Student: The site on this bacterial DUF2442 domain-containing protein mixes acidic side chains and histidines with a few hydrophobic ones. How can a nanobody cover it without burying polar groups unpaired?

The target: MVTGTKQRIEKMKVKRYKIQHSIDEYTFPKEAYIHDVTFDEKYMHVELTDERVISIPLMWIPTLYNAPGENRRKFEISQDRRMIIWDPEKSGINDEINVVDYLGPTRADAETGSVVYTPYAAGKQVAEAKTKKKKN

The starting nanobody: QVQLVESGGGLVQAGGSLRLSCGASGTTISDYAMGWYRQASGKQRELVASISHQGSPYYADSVKGRFTISRDNAKNTVYLQMNSLKPEDTAVYYCKASRFADGEYERYWGQGTQVTVSS

Modelled complex:
């Protein structure tokens, strides 16, 4: 008859540090609203009303990456402050960006529960305002 | 140095109107997002209205339809037109200017102007 064997768990010494601030002193994000949008050569910078700034690489957004910088700046912010919208007639860019698509872990496909790496602009395409430029 | 100076506060009866102004010096506001915040006694400061550097406005639900933010870049000034004032609008109102440029978040606050709405 085999008697049970007690495993000995060795106690480890744990280094303890004082809590510097209570959780009530921390600010946590709430719903994201766009305050302003600016650009440099590599990034779109989205300032939120809670003072977060999100820098999104332009190379992630082909419509913006391939557009002249002057045209990128011809955006509108939606009335609900969730989207950045380019009017192709004004900007030559046919795209819309939902800011929450860039705020967290990867967006999951709601119908399948799988992870989808799709820019918001994967929807309907509209012919770009082709050219103010002459063919020559 | 950058300074923001609010003016136009005061005492007003419920249902009345006030216009706040925020004059900037030491910089031009044309590249700045501008905002109005308020802080009632014993409460946290809250956003009231903001306006992007391109002129796109945003309003908190509590003031939507009653308040109008605007900017005049030529006068280096941002305004808050406050109509249909309620006692709940009583607070110190602060102007804010912000910009993200060259990897830095710039933020400036005014010293505030008192708005008191009597019932």

Tutor: Its mutants offer clues, though every structure and outcome here is computed, not measured. Numbering is sequential along each chain, with no antibody scheme. The start, our first incumbent, has no reliable pose.

Student: Then its contacts are unknown. Does P57→K in CDR2 with F100→W in CDR3 make a stronger or weaker binder?

Tutor: A weaker one, by prediction. The pose remains uncertain, so no contacts explain it.

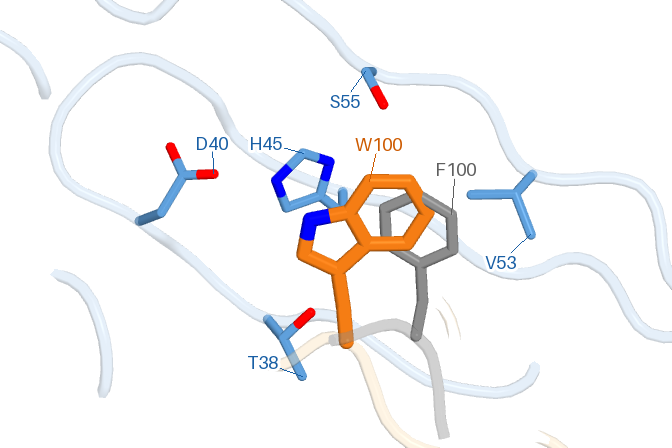
F100→W near target H45 and V53, with the old side chain gray, the new one orange and target residues blue. These views use one predicted model apiece and draw its polar contacts as dashes; the text counts only contacts that most of the models share.

Student: Does F100→W paired with I51→L in CDR2 improve or worsen binding?

Tutor: It improves predicted binding, and both edits are kept. A pose emerges, with W100 against target H45 and V53, and L51 grazing target H35. The broad indole plausibly suits that patch, but the previous mutant shows it is no guarantee.

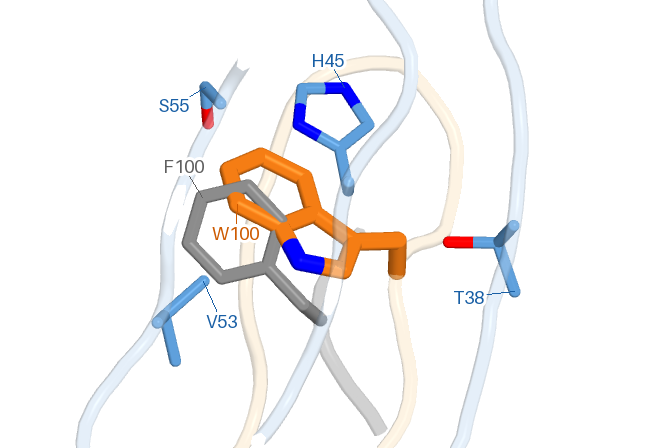
F100→W with target T38, H45, V53 and S55.

Student: Binder Q54 rests on target F75. What affinity change is expected from Q54→L?

Tutor: A decrease, with no dependable pose. Leucine seems a natural partner for phenylalanine, but this loop position may need a polar tip.

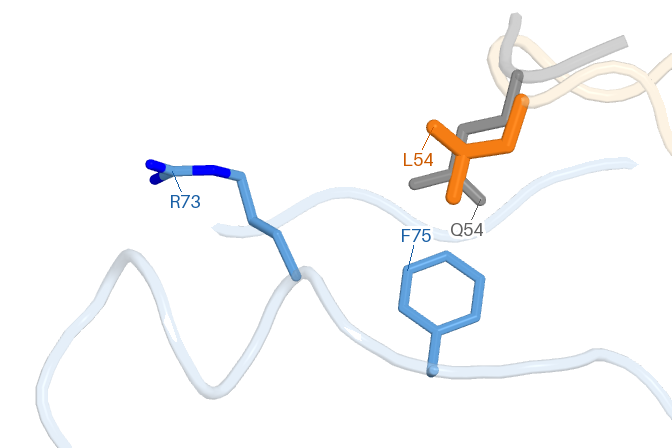
Q54→L with target R73 and F75.

Student: In CDR1, A33 sits against target H35 and D36, and M34 brushes H35. Do A33→Q and M34→S tend to improve or spoil binding?

Tutor: They spoil it badly in the prediction, leaving the pose unresolved. Glutamine may crowd the interface, or serine may underfill the nanobody's core.

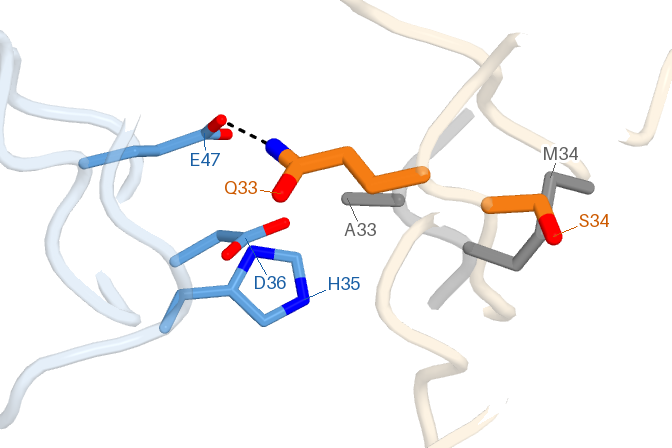
A33→Q and M34→S with target H35, D36 and E47.

Student: E106 in CDR3 has no lasting target contact. Is the E106→Q mutant stronger or weaker?

Tutor: Much stronger, as modelled, and it becomes the incumbent. Q106 makes no lasting contact either, but binder S50 gains a hydrogen bond to target R81 and stops packing on H35. Removing a negative charge probably eases repulsion from this acidic site.

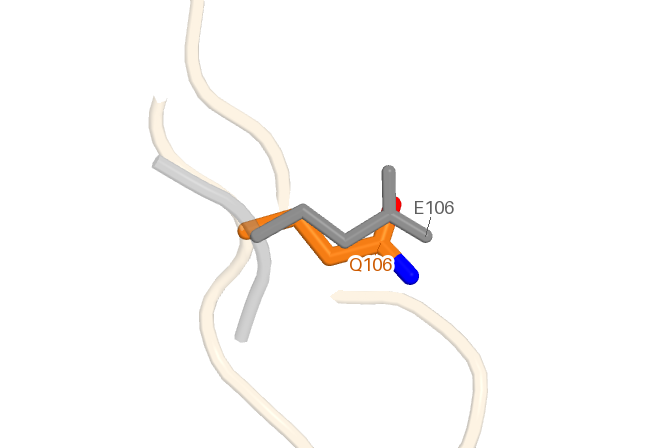
E106→Q, with no target residue close enough to draw.

Student: Binder S52 lightly touches target H35, D36, I77 and R81. Does S52→Y improve or worsen binding?

Tutor: It sharply worsens predicted binding, and no convincing pose remains. A ring may not fit among so many neighbors.

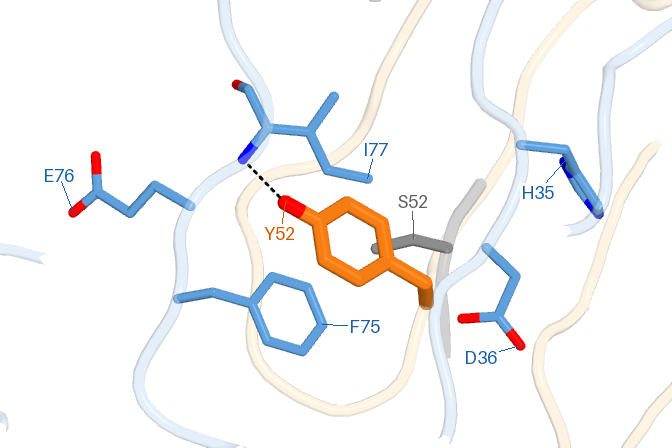
S52→Y with target H35, D36, I77 and their neighbors.

Student: Binder H53 packs on target D36 and hydrogen-bonds to it through side chain and backbone. Binder Y105 lies on target E47 and V53, hydrogen-bonding to E47. What is expected from H53→N with Y105→H?

Tutor: A large decrease in predicted affinity, with no settled pose. Both replacements are smaller and may fall short of their acidic partners, but this pair cannot apportion blame.

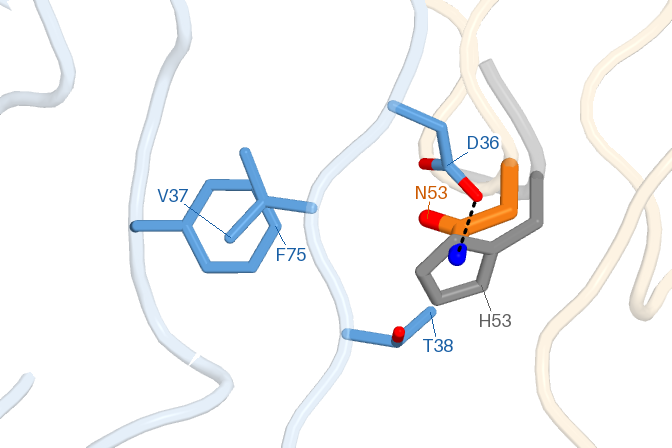
H53→N with target D36, V37, T38 and F75.

Student: Do L51→H and H53→K, replacing that light touch on target H35 and those bonds to D36, improve or spoil binding?

Tutor: They are predicted to spoil it severely. Binder H51 has no consistent contact, and K53 only skims target D36 and T38. Binder Q54 gains a hydrogen bond to target F75's backbone, and W100 packs on T38, without compensating. Positive charge apparently cannot stand in for well-placed bonds, though H51 may also hurt.

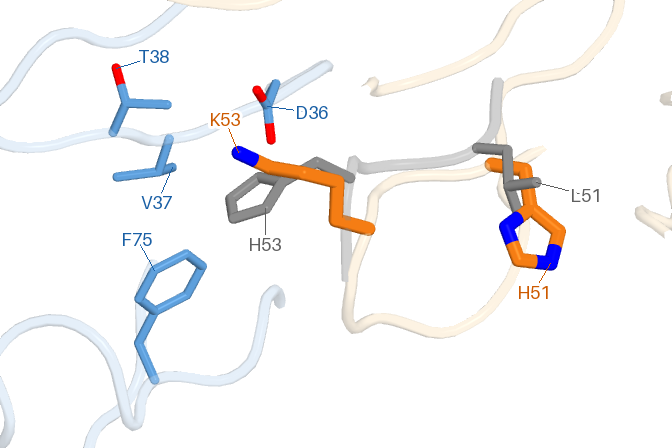
H53→K and L51→H with target D36, V37, T38 and F75.

Student: S98 in CDR3 hydrogen-bonds to target E47, while binder L51 still grazes H35. Stronger or weaker with L51→G and S98→H?

Tutor: Far weaker, by prediction, and the pose becomes unreliable. Glycine could loosen CDR2, or histidine could be too bulky beside E47.

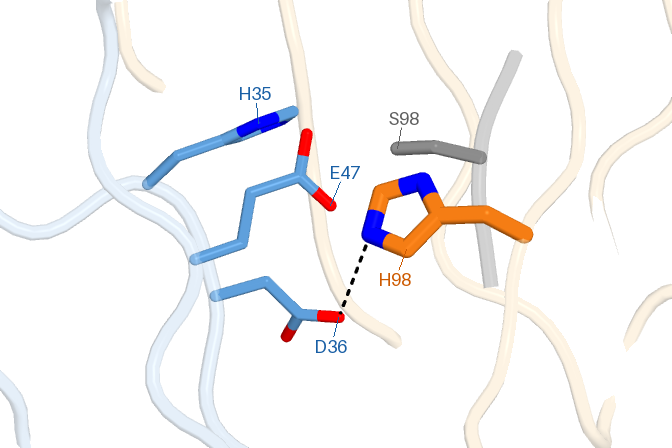
S98→H with target H35, D36 and E47.

Student: Binder S50 hydrogen-bonds to target H35 and R81, and P57 brushes R81. Do S50→N and P57→E improve or worsen binding?

Tutor: They worsen modelled binding. N50 keeps both bonds and packs on H35, but E57 forms no salt bridge with R81. Binder R45 and R107 lose theirs to target E51, suggesting the nanobody shifts.

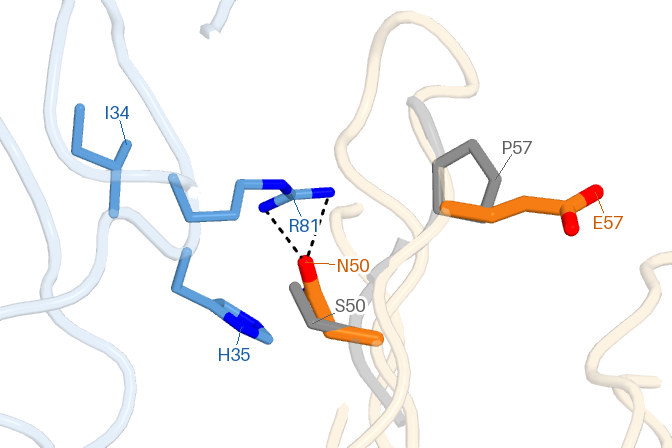
S50→N and P57→E with target I34, H35 and R81.

Student: What affinity change is expected from H53→N with P57→E, at those contacts with target D36 and R81?

Tutor: A steep decrease, with no trustworthy pose. Each edit has appeared in a weaker pair, so either could be responsible.

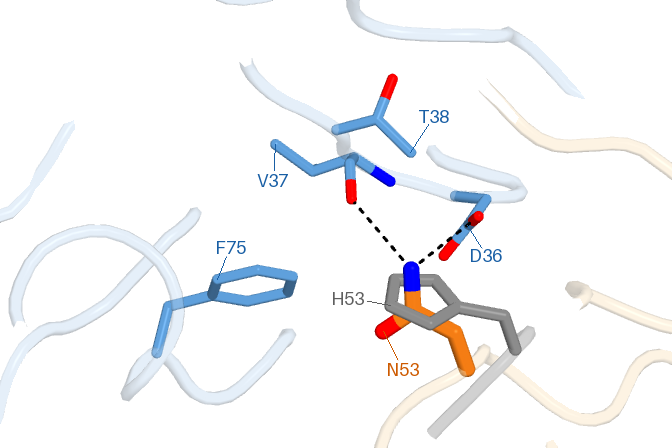
H53→N beside target D36, V37, T38 and F75.

Student: In CDR3, K96 forms a salt bridge with target E47, and R107 with target E51. Do K96→R and R107→L improve or spoil binding?

Tutor: They greatly spoil predicted binding. R96 keeps its bridge, but L107 loses steady contact, and binder S50 loses its bond to R81. The missing positive charge is the likelier cause, though it is not isolated.

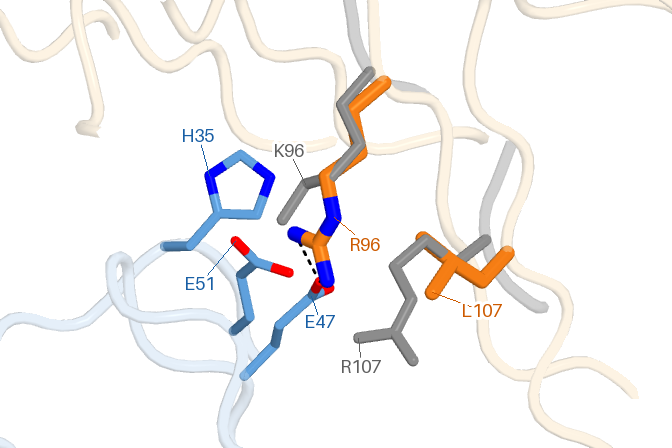
K96→R and R107→L with target H35, E47 and E51.

Student: And H53→N alone, opposite target D36: stronger or weaker?

Tutor: Much weaker in the prediction, again without a reliable pose. This edit could account for both earlier losses that include it. Histidine's shape and bonding geometry seem to matter beyond mere polarity.

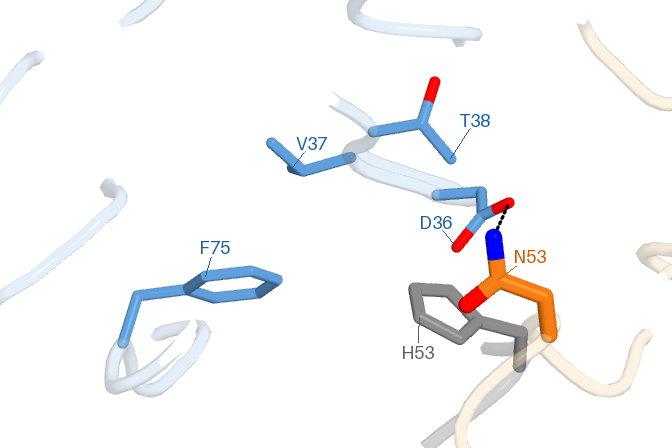
The single edit H53→N with target D36, V37, T38 and F75.

Student: Do S50→G and L51→F improve or worsen binding? The serine bonds to target H35 and R81, and the leucine grazes H35.

Tutor: They improve predicted binding and give a new incumbent. Both residues only brush H35, but binder Y58 now hydrogen-bonds to it and packs on H35 and T49. That seems to outweigh lost links from binder S56 to target R81, Y105 to E47, and R107 to E51.

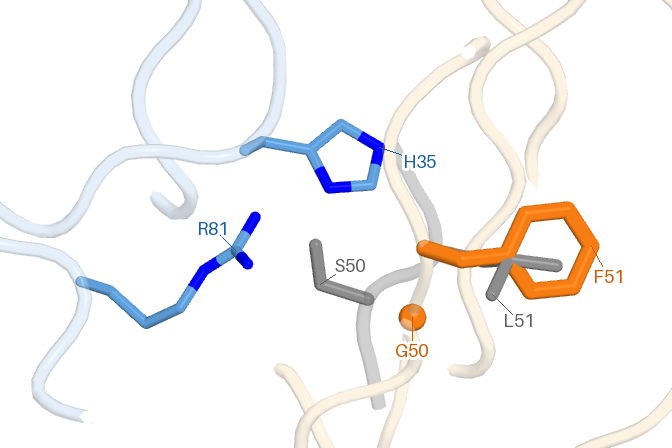
S50→G and L51→F with target H35 and R81.

Student: What is expected from G50→S, which replaces that slight touch on target H35 while keeping F51?

Tutor: A large decrease in computed affinity. S50 hydrogen-bonds to H35, and binder S56, W100 and Y105 gain bonds to target R81, H45 and E47, respectively. But binder Y58 leaves H35, and Y37 loses its bond to target T49's backbone. Glycine matters alongside F51, probably by making room for Y58.

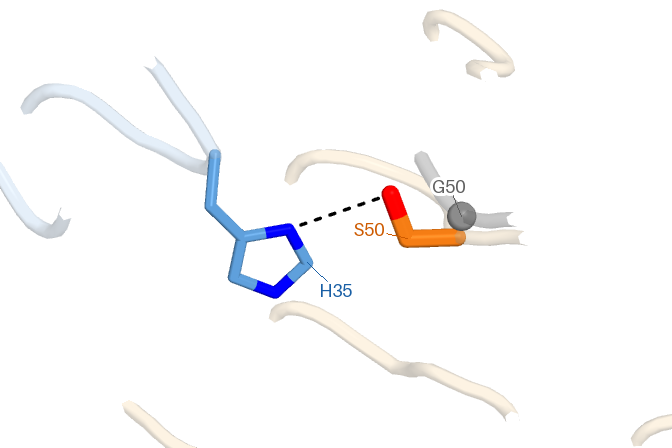
G50→S with target H35.

Student: Binder S52 now packs on target D36, and S98 still bonds to E47. Do S52→W and S98→N improve or spoil binding?

Tutor: They spoil it heavily, as modelled, leaving no clear pose. Tryptophan may crowd position 52 as tyrosine seems to, though asparagine could contribute.

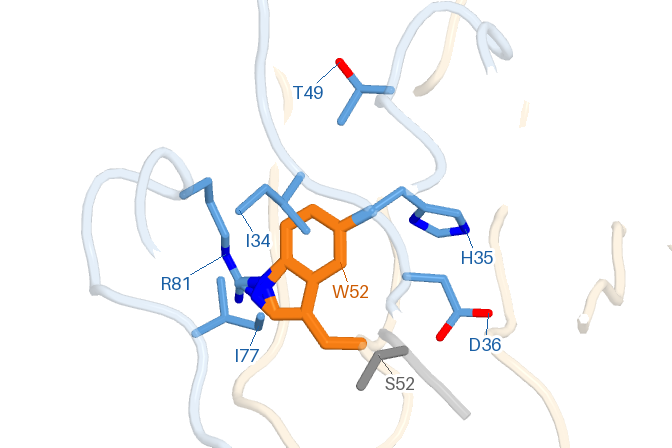
S52→W with target H35, D36, R81 and their neighbors.

Student: Which design is best overall?

Tutor: The one carrying S50→G, I51→L→F, F100→W and E106→Q. It is predicted to bind far better than the start, with moderate confidence in its interface.

Its sequence: QVQLVESGGGLVQAGGSLRLSCGASGTTISDYAMGWYRQASGKQRELVAGFSHQGSPYYADSVKGRFTISRDNAKNTVYLQMNSLKPEDTAVYYCKASRWADGEYQRYWGQGTQVTVSS

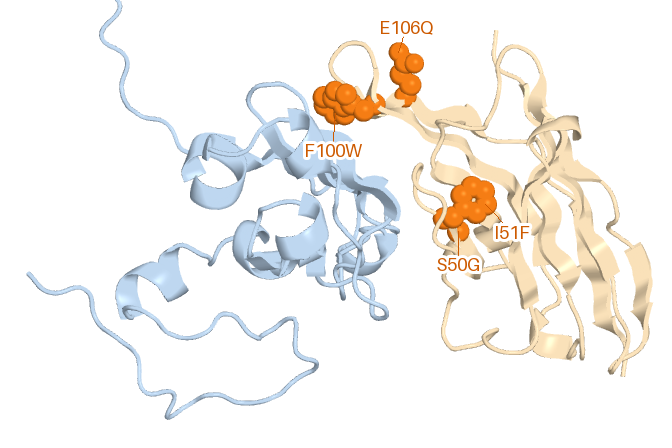
The final complex, target pale blue and binder pale orange, with side chains that differ from the start as orange spheres.

Student: So what does this target want?

Tutor: The predictions favor precise partners for its acids: binder H53 and Y105 at target D36, binder K96, S98 and R107 at target E47, and binder R45 and R107 at target E51. They favor aromatic cover, with W100 and Y105 over target T38 and H45, and Y58 over H35 and T49. They also favor glycine at binder position 50 beside F51, a small residue at 52, and glutamine at 54 and 106.

They disfavor a large ring at 52, asparagine at 53, leucine at 54 and an acid at 106. Enlarging A33 or S98, replacing P57 and removing R107's charge also look risky, though those edits appear only in pairs.